Student: The target is a DUF4145 domain-containing protein from Xanthomonadales, and its site looks like a mixed problem. Leucines, valines, phenylalanines and tryptophans want to be buried, yet glutamates, arginines, a lysine and a histidine sit among them. How does one small binder satisfy both? These are the sequences I'm starting from.

Target: MTSSVYECIPKQELARSQLEVALRFYMQGQEYPAVITLAGAAEELLGKIAEEKGLEPSLKRTLRELLDTFKVVWGHDAKESDFAQLRNRAKNELKHICSGQDLHIDFEHEAAAMLTRALENFLLCTGTPHPGQYAFTSRKIANWRAKQAVV
Starting binder: MREKKEKEFEKAMEKIKEIMSKKIQKQKKVTKSAIEAVEKKMKEDKGKSPEEREKYEEEKEEVKLEFDRFVAKLMDNWYVFEQYGKGLARQ

In silico complex, binder last:
């Protein structure tokens, strides 16, 4: 056993760990900003791993779907970067201290959306749905329905 | 004119709602067919052990949850178009 300051941990296992913590907090109904940050990190790592395997990450598929719908509705092409910025907005805003700015973010929605992306990338990388996939999806839908009832 | 932009946004969102509704209806048909296929396999299985029956019920639950995930992703996309129409990406 060599003496080392560093540990070698596979990136997929790092993403799995981040995803586990993020799912735990989301399912507890707590810490949605932290969920966005952790799931966002897992989504990025798993997305790169999926690309290295020649697979299309969740974000790219989603952006294609948004651009296709945009073209049908508006009759011209949109900038992919505009939609990528919107999809990453909550994660990016949480990296900055922005005093004086109104931040109109539904943190539960953004947490659920990021977990959805990370879980899809997890499935791409591993070939098996995450064990928490079904419970998460049910909770996300229940939360969304509850918000529709309040409106 | 702001009133013109607001009406164009409302018309665009109505078109998006129509597109989403059509996608949901198409996916409902796919989901129904997938469930019926599982139920047909259950009926044709002469050795219906409790374990095999449970496996078919789990397969049906997976199909139902795939539909739920599909709808949930469409709602995520709807939210993005709302943000876009409010100018968040262009401001």
């Amino acid at each position: 056993m060599t003496s080392s300051v560093y540990e070698c941990i596979p990136k997929q296992e790092l993403a799995r760990s981040q995803l586990e913590v993020a799912l735990r907090f989301y399912m507890q109904g707590q810490e949605y900003p932290a969920v966005i940050t952790l799931a966002g990190a897992a989504e990025e790592l798993l997305g790169k791993i999926a690309e290295e395997k020649g697979l299309e990450p969740s974000l790219k598929r989603t952006l294609r779907e948004l651009l296709d719908t945009f073209k049908v509705v508006w009759g011209h092409d949109a900038k992919e970067s505009d939609f990528a910025q919107l999809r990453n907005r909550a994660k990016n805003e949480l990296k900055h201290i922005c005093s004086g700015q109104d931040l109109h973010i539904d943190f539960e929605h953004e947490a659920a959306a990021m977990l959805t992306r990370a879980l899809e990338n997890f499935l791409l990388c591993t070939g098996t749905p995450h064990p928490g996939q079904y419970a998460f999806t049910s909770r996300k839908i229940a939360n969304w329905r509850a918000k529709q009832a309040v409106v | 004119m702001r009133e013109k932009k607001e009406k164009e946004f409302e018309k665009a969102m109505e078109k998006i709602k129509e597109i989403m509704s059509k996608k949901i209806q198409k996916q409902k048909k796919v989901t129904k067919s997938a469930i019926e296929a599982v139920e047909k396999k259950m009926k044709e299985d002469k050795g219906k052990s409790p374990e095999e029956r449970e496996k078919y019920e789990e397969e049906k639950e997976e199909v139902k949850l795939e539909f739920d995930r599909f709808v949930a992703k469409l709602m995520d996309n709807w939210y993005v178009f709302e943000q876009y129409g409010k100018g968040l990406a262009r401001q």

Tutor: Two binder helices share the job. On the first, A12, K15, I16 and I19 lie along the target's V72, V73 and W74. The second runs across the rest: its F81, V80 and Y84 cover target residues such as L66, F70 and F83, its K73 pairs with the target's E120, and its D76 pairs with K140. Keep in mind that the structures and the effects on binding alike come from a structure prediction model's scoring of the interface, not from measurement.

Student: Round one makes four substitutions. On the first helix, I16 packs against the target's V73 and W74. On the second, K73 forms a salt bridge with E120, N77 touches L66, and Y79 touches H109. Can you tell me whether I16->F, K73->A, N77->H and Y79->S together improve or worsen binding to the target?

Tutor: The prediction is that they worsen it, so the parent sequence stays as it is. F16 reaches the target's T69 and V73 but leaves W74. H77 still meets L66, and S79 hydrogen-bonds to H109. A73 touches nothing. Losing the lysine's charge opposite E120 is a plausible reason, though four changes at once can't prove it.

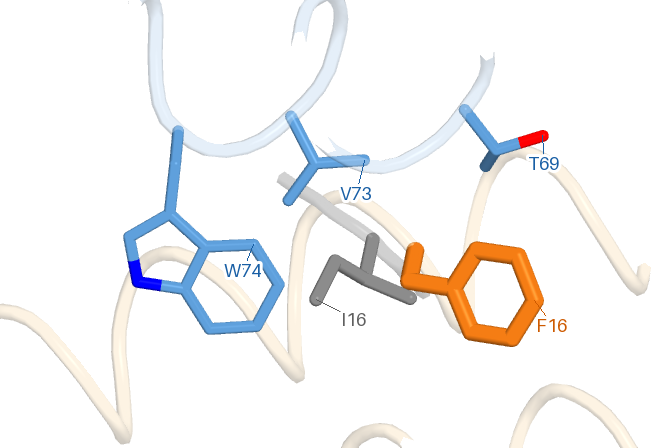
Close-up of I16->F near the target's T69, V73 and W74, with the old side chain gray, the new one orange and the target's residues blue. These views use one predicted model apiece and draw its polar contacts as dashes; the description keeps to bonds found in a majority of the models.

Student: Next come A12->I, M75->S, D76->L and F81->Y. In the parent sequence A12 packs on the target's W74 and M75 on W144. D76 touches H109 and A113 and pairs with K140, while F81 sits among L66, T69, F70, W74 and F83. Give a verdict on the set: tighter, looser, or same binding?

Tutor: Looser, by prediction, and the parent sequence is kept. Most contacts survive: I12 adds V73, S75 stays on W144, and Y81 keeps its neighbors and gains a hydrogen bond to the backbone of L66. L76 packs on A113, T116 and K140, but it can't pair with the lysine's charge. That loss may be what costs the design, although the set is not separated.

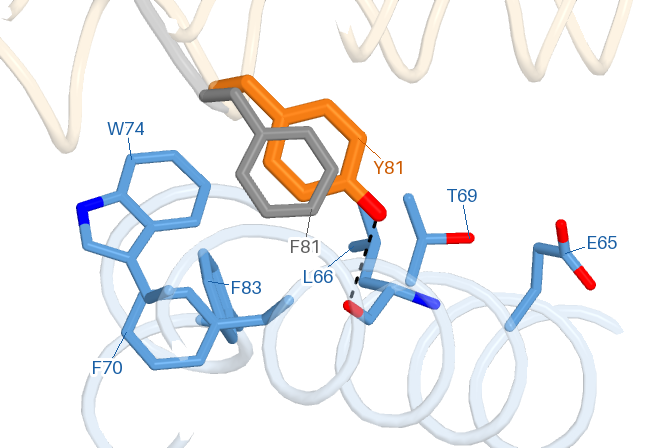
Close-up of F81->Y among the target's E65, L66, T69, F70, W74 and F83.

Student: What happens to affinity for the target when M20->Y and M75->Q are introduced into the binder? M20, on the first helix, has no steady partner, and M75, on the second, lies against the target's W144.

Tutor: Affinity is predicted to rise, and both substitutions join the parent sequence. The contacts explain little of it. Y20 only grazes the target's T69, and Q75 stays against W144. Nearby, I16 now reaches T69 and L65 reaches T137, while I19 lets go of V72. I can't say which substitution matters more.

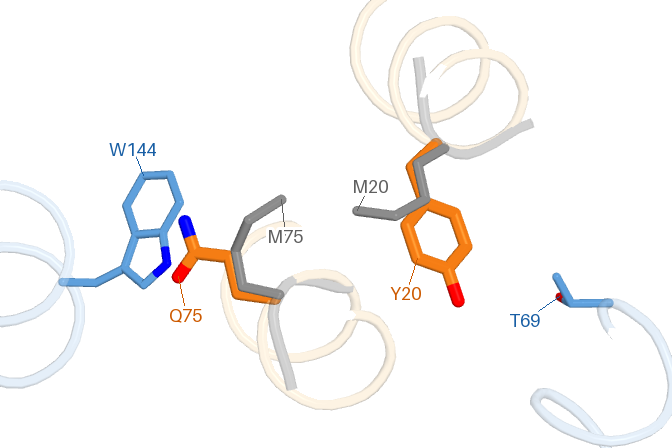
Close-up of M75->Q and M20->Y with the target's T69 and W144.

Student: The following round is all on the second helix: E62->N, L65->T, D76->N and V80->T. E62 touches nothing, and L65 packs on the target's Y134 and T137. D76 packs on A113 and pairs with K140, and V80 lies among L66, F83, L86 and R87. What's the effect on binding to the target?

Tutor: Positive, as modelled, so all four are carried forward. N76 stays on A113 and hydrogen-bonds to both T116 and K140. T80 keeps every neighbor V80 had and adds a hydrogen bond to R87. T65 keeps Y134 but loses T137, and N62 remains free. My inference is that small polar side chains suit this mixed surface, because they pack and also answer polar neighbors.

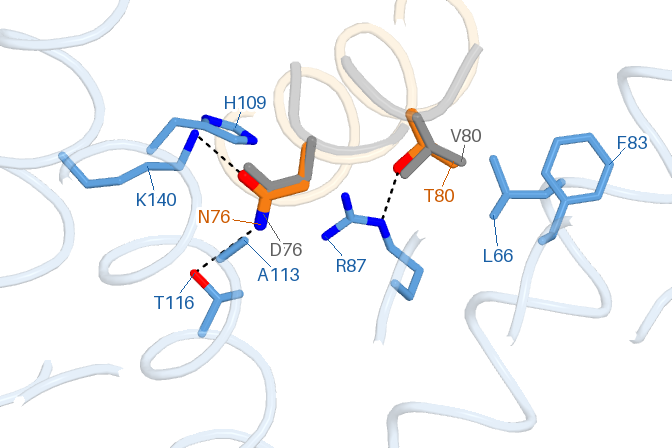
Close-up of V80->T and D76->N with the target's L66, F83, R87, H109, A113, T116 and K140.

Student: Now R69->Q, W78->Y, Y79->S and A89->L. R69 packs on the target's Q133, W78 on W144 and V150, Y79 on D106, H109 and W144, and A89 on D82 and L86. Is this set expected to be affinity-enhancing or affinity-reducing?

Tutor: It's expected to be neither, and the parent sequence doesn't change. The whole binder shifts on the target. Q69 gains T137 and I141 and hydrogen-bonds to K140, while Y78, S79 and L89 end up with no steady partners. Elsewhere, the binder's E61 forms a salt bridge with R145. The new contacts may roughly pay for the lost ones.

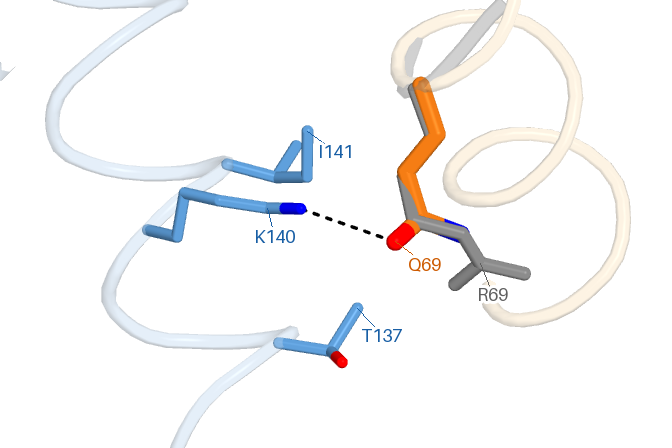
Close-up of R69->Q, the old binder laid onto the new pose, with the target's T137, K140 and I141.

Student: Would L74->F with N76->G be a gain or a loss for binding to the target? L74 makes no steady contact, whereas N76 packs on A113 and hydrogen-bonds to T116 and K140.

Tutor: A loss, according to the prediction, so neither is kept. F74 is as idle as L74 was. At G76 only the backbone is left to bond, and it does so with the target's R87. The binder shifts, and its A72 loses K140. Glycine has no side chain to replace the asparagine's hydrogen bonds, which is a likely reason, though L74->F came along too.

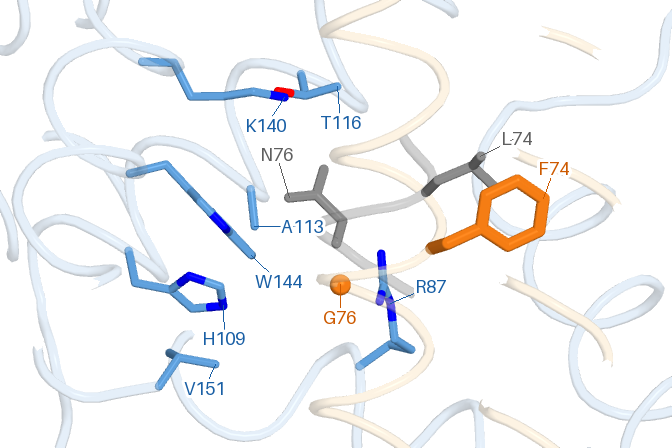
Close-up of N76->G and L74->F with the target's R87, H109, A113, T116, K140, W144 and V151.

Student: Can you tell me whether D68->L, N77->I, Y79->T and Y84->W improve or worsen binding to the target? D68 packs on I141. N77 touches L66 and hydrogen-bonds to E65. Y79 lies on D106, H109 and W144, and Y84 on F70, F83 and L86.

Tutor: Neither; the prediction looks neutral, and the parent sequence stands. L68 spreads over the target's Y134, T137 and I141. I77 packs on T62, E65 and L66 without the hydrogen bond. T79 keeps H109 and hydrogen-bonds to W144, and W84 swaps L86 for W74. Extra greasy contact may be offset by the lost polar contact.

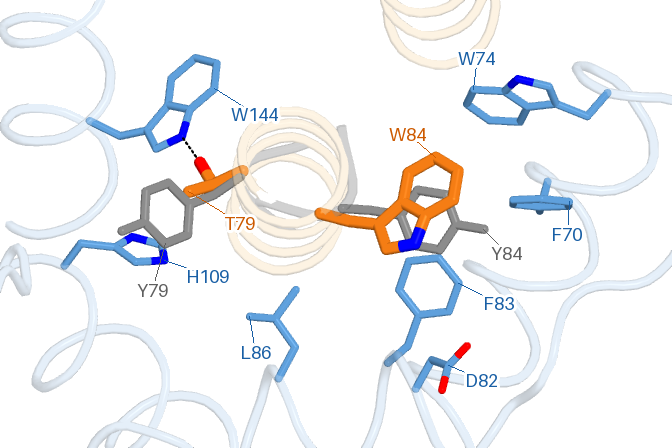
Close-up of Y84->W and Y79->T with the target's F70, W74, D82, F83, L86, H109 and W144.

Student: A smaller set now: D68->N and Y84->W, with D68 on the target's I141 and Y84 on F70, F83 and L86 as before. Give a verdict: tighter, looser, or same binding?

Tutor: The same, as far as the model can tell, so the parent sequence is unchanged. N68 keeps I141 and adds a hydrogen bond to S138. W84 keeps all three partners and adds W74. Against that, the binder's R69 lets go of Q133 and T80 of L86. At position 84, one large aromatic seems to do much the same work as another.

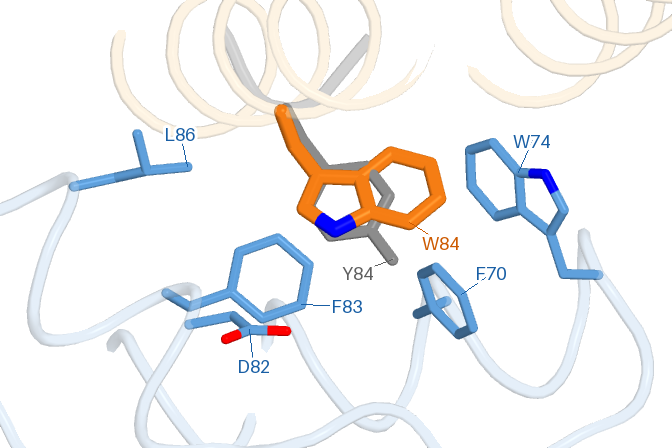
Close-up of Y84->W with the target's F70, W74, D82, F83 and L86.

Student: What happens to affinity for the target when D68->N, R69->T, F81->L and G87->K are introduced into the binder? D68 packs on I141 and R69 on Q133. F81 is buried among L66, T69, F70, W74 and F83, and G87 touches nothing.

Tutor: Affinity rises in the prediction, and the parent sequence takes on all four. N68 hydrogen-bonds to the target's T137 and S138 and packs on T137 and I141. T69 hydrogen-bonds to Q133 and packs on E120. L81 keeps its neighbors except W74, and K87 stays free. Uncharged polar side chains probably suit the T137, S138 and Q133 stretch. Still, N68 brought no clear gain in the previous round, so it may not be enough alone.

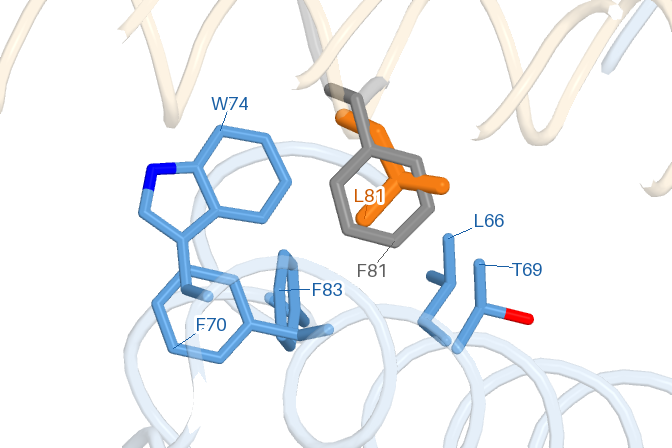
Close-up of F81->L with the target's L66, T69, F70, W74 and F83.

Student: Then E61->I and K64->Y, both near the start of the second helix's contact stretch, where the old side chains each pack on the target's Y134. What's the effect on binding to the target?

Tutor: Neutral, by prediction, so the parent sequence holds. I61 and Y64 both still pack on Y134. That tyrosine's ring can rest against many kinds of side chain, which fits the indifference.

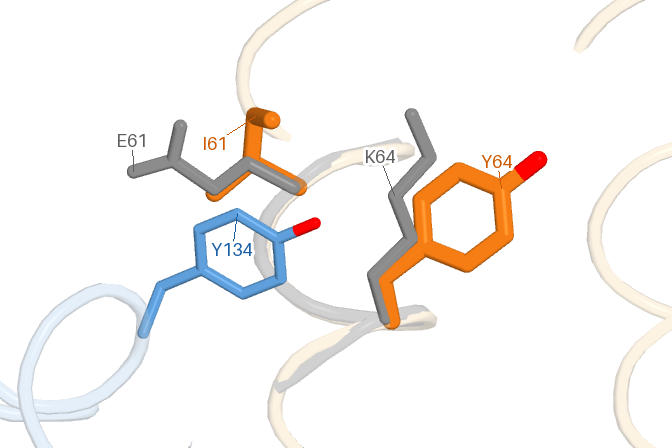
Close-up of E61->I and K64->Y with the target's Y134.

Student: Is I16->M with K73->Y expected to be affinity-enhancing or affinity-reducing? I16 packs on V73 and W74. K73 now forms salt bridges with both E65 and E120, despite R61's like charge close by.

Tutor: It's expected to be reducing, and the parent sequence is kept. M16 holds the same two partners. Y73 hydrogen-bonds to the target's R61 and E65 and packs on T62 as well, but it leaves E120. The likelier cost is the positive charge that had answered two glutamates. The binder's N77 also loses its hydrogen bond to E65.

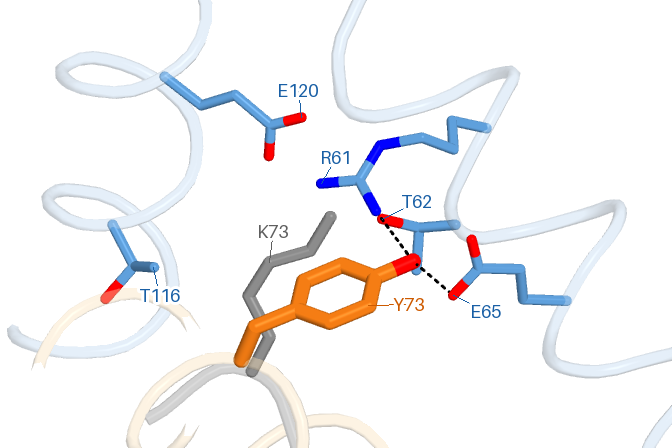
Close-up of K73->Y with the target's R61, T62, E65, T116 and E120.

Student: Would I24->V, K64->L, N68->K and Y79->D be a gain or a loss for binding to the target? I24, on the first helix, packs on V151, and K64 on Y134. N68 hydrogen-bonds to T137 and S138 and packs on I141, and Y79 lies on H109 and W144.

Tutor: A loss is predicted, so none is kept. V24 and L64 touch nothing. K68 only skims T137, S138 and I141, without the hydrogen bonds, and D79 hardly meets H109. Contacts to V150, Y134 and P129 from the binder's K17, E61 and N62 go too. With so much lost together, no single substitution can be blamed.

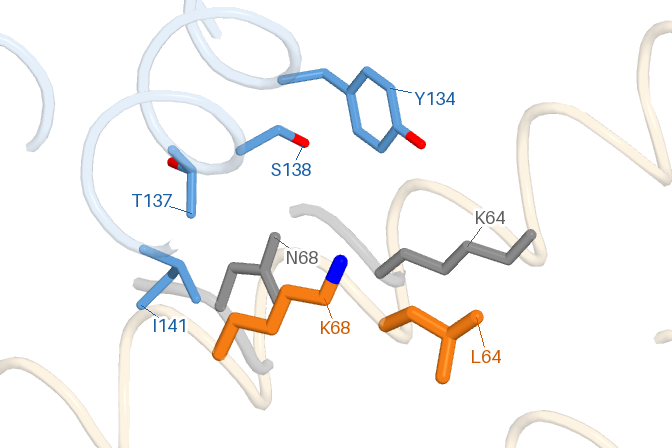
Close-up of N68->K and K64->L with the target's Y134, T137, S138 and I141.

Student: Can you tell me whether K17->H and N62->V improve or worsen binding to the target? K17 packs on V150 from the first helix, and N62 on P129 from the second.

Tutor: Neither; it looks neutral in the prediction, and the parent sequence remains. H17 still packs on V150, while V62 has only a light touch on P129. Y20 gains T69, and the binder's T69 loses the target's E120. These positions make few contacts, so they may simply have little to lose.

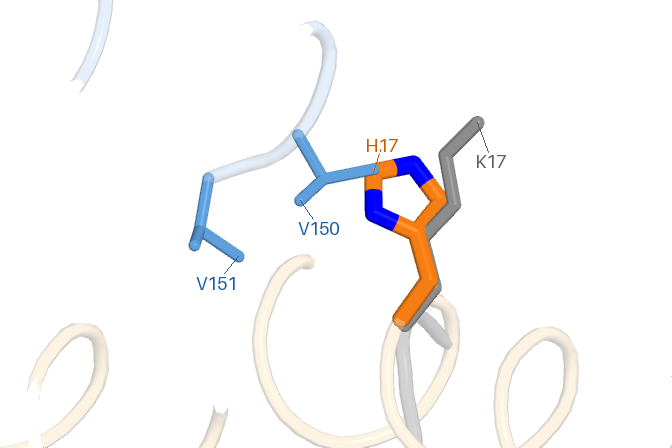
Close-up of K17->H with the target's V150 and V151.

Student: Next: Y20->W, N68->D, Y79->E and Y84->I. Y20 packs on V151, N68 and Y79 have the partners we've discussed, and Y84 covers F70, A78, D82, F83 and L86 with a hydrogen bond to D82. Give a verdict: tighter, looser, or same binding?

Tutor: Looser, the model predicts, and the parent sequence stays. The binder shifts. W20 merely brushes T69, and E79 touches nothing. I84 keeps most neighbors but can't hydrogen-bond to D82. D68 does find a salt bridge with R145, giving up its bonds to T137 and S138. One new charge pair apparently doesn't cover the other losses.

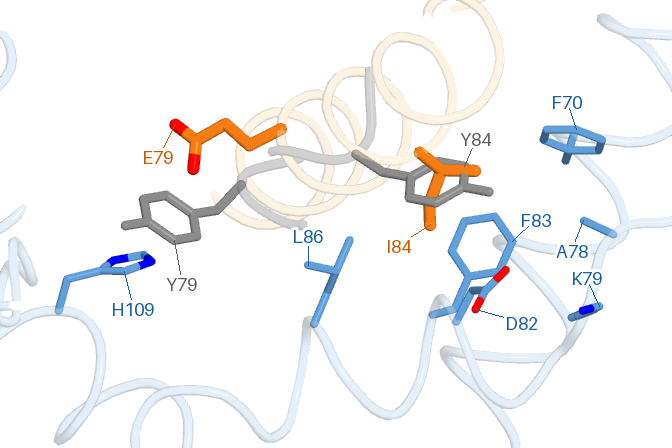
Close-up of Y84->I and Y79->E with the target's F70, A78, K79, D82, F83, L86 and H109.

Student: What happens to affinity for the target when I19->M, E61->Y, Y84->M and L88->F are introduced into the binder? I19 grazes V72 and V73, E61 packs on Y134, Y84 is as just described, and L88 packs on F70.

Tutor: Affinity holds steady in the prediction, so nothing is carried forward. M19 packs on V72. Y61 hydrogen-bonds to the backbone of the target's H130, P131, Q133 and Y134. M84 keeps F70, D82, F83 and L86 without the hydrogen bond, and F88 moves to W74 and H76. K73 loses its salt bridge with E65, so gains and losses may cancel.

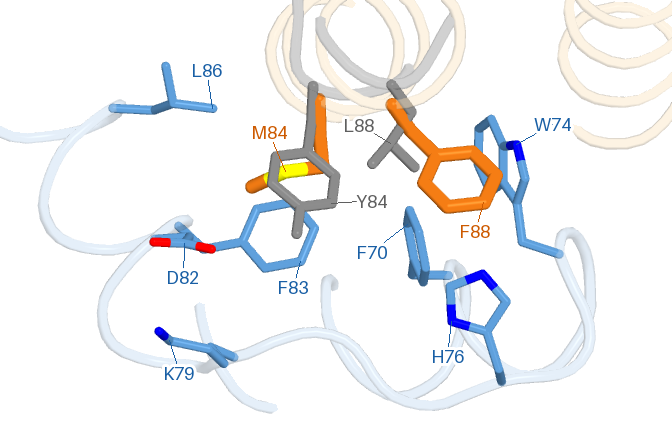
Close-up of Y84->M and L88->F with the target's F70, W74, H76, K79, D82, F83 and L86.

Student: Two substitutions now, K15->A and Y79->S. K15 hydrogen-bonds to the backbone of V72 and packs on V73, and Y79 lies on H109 and W144. What's the effect on binding to the target?

Tutor: Negative, as computed, and the parent sequence is kept. A15 still touches V73 but has nothing to bond with, and S79 reaches no one. The binder shifts again. Both side chains are cut short, so lost reach is a reasonable explanation, without saying which matters more.

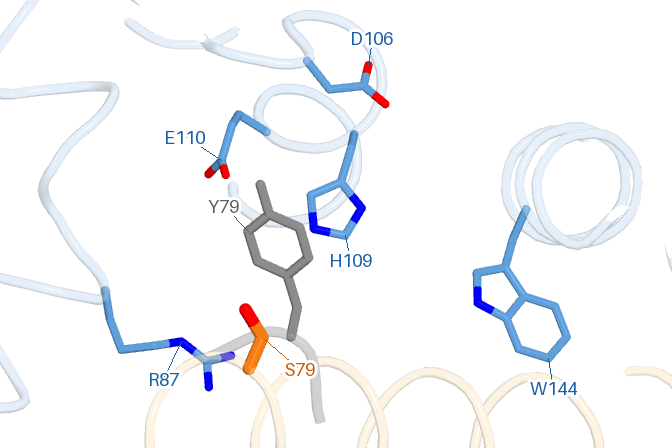
Close-up of Y79->S with the target's R87, D106, H109, E110 and W144.

Student: And I19->E, E61->D, Q75->E and Y79->F? I19 grazes V72 and V73, E61 packs on Y134, and Y79 lies on H109 and W144. Q75 hydrogen-bonds to K140 and to the backbone of V151, and packs on I141 and W144. Is the set expected to be affinity-enhancing or affinity-reducing?

Tutor: Expected to be reducing, so the parent sequence survives. E75 gains a salt bridge with K140 but loses I141 and V151. F79 keeps H109 and drops W144, E19 touches nothing, and D61 barely meets Y134. Perhaps the neutral amide at 75 serves its mixed neighbors better than a charge does, but the set leaves that open.

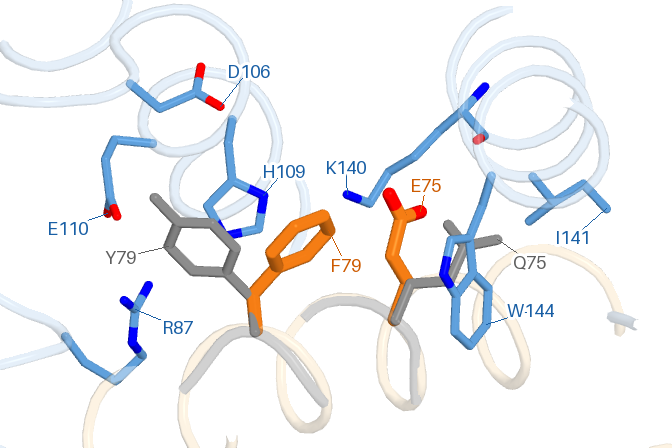
Close-up of Q75->E and Y79->F with the target's R87, D106, H109, E110, K140, I141 and W144.

Student: So which sequence comes out on top overall?

Tutor: The one that took on D68->N, R69->T, F81->L and G87->K. It also carries M20->Y, E62->N, L65->T, M75->Q, D76->N and V80->T, and it is predicted to bind far better than the start.

Final binder: MREKKEKEFEKAMEKIKEIYSKKIQKQKKVTKSAIEAVEKKMKEDKGKSPEEREKYEEEKENVKTEFNTFVAKLQNNWYTLEQYGKKLARQ

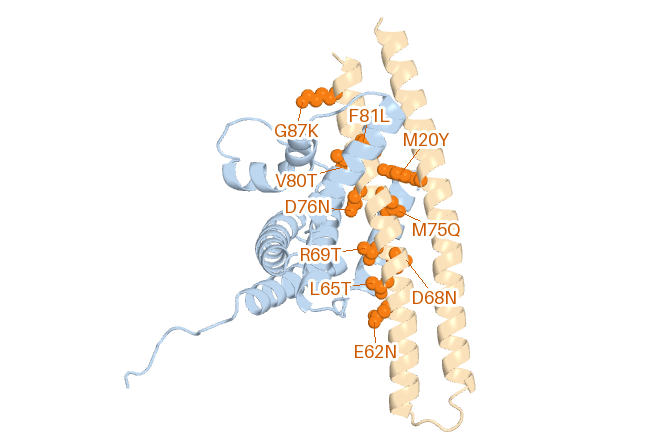
The whole final complex, target pale blue and binder pale orange, with the side chains that differ from the start as orange spheres.

Student: What does this target want from a binder, then?

Tutor: The predictions favor a greasy core with polar side chains around it. On the binder, L81 fills the pocket formed by the target's L66, T69, F70 and F83, and I16 covers V73 and W74. Phenylalanine and methionine at 16 both appeared in weaker sets, though never alone. Position 84 wants bulk: tyrosine, tryptophan and methionine fared alike in their sets, while isoleucine came in a weaker one.

Around that core, K73 should stay positive to answer E65 and E120, since alanine and tyrosine there both came with predicted losses. N76 and Q75 serve K140, and N68 serves T137 and S138. T80 packs while bonding to R87, and T69 bonds to Q133. Keep K15 long enough to reach the backbone of V72.

Y79 is best left alone: no replacement helped, although serine and threonine each appeared in a neutral set. Positions 17, 61 and 62 look forgiving. What to avoid is acid at 79, leucine or glycine at 76, and a lysine at 68, with the caution that each was tried only in company.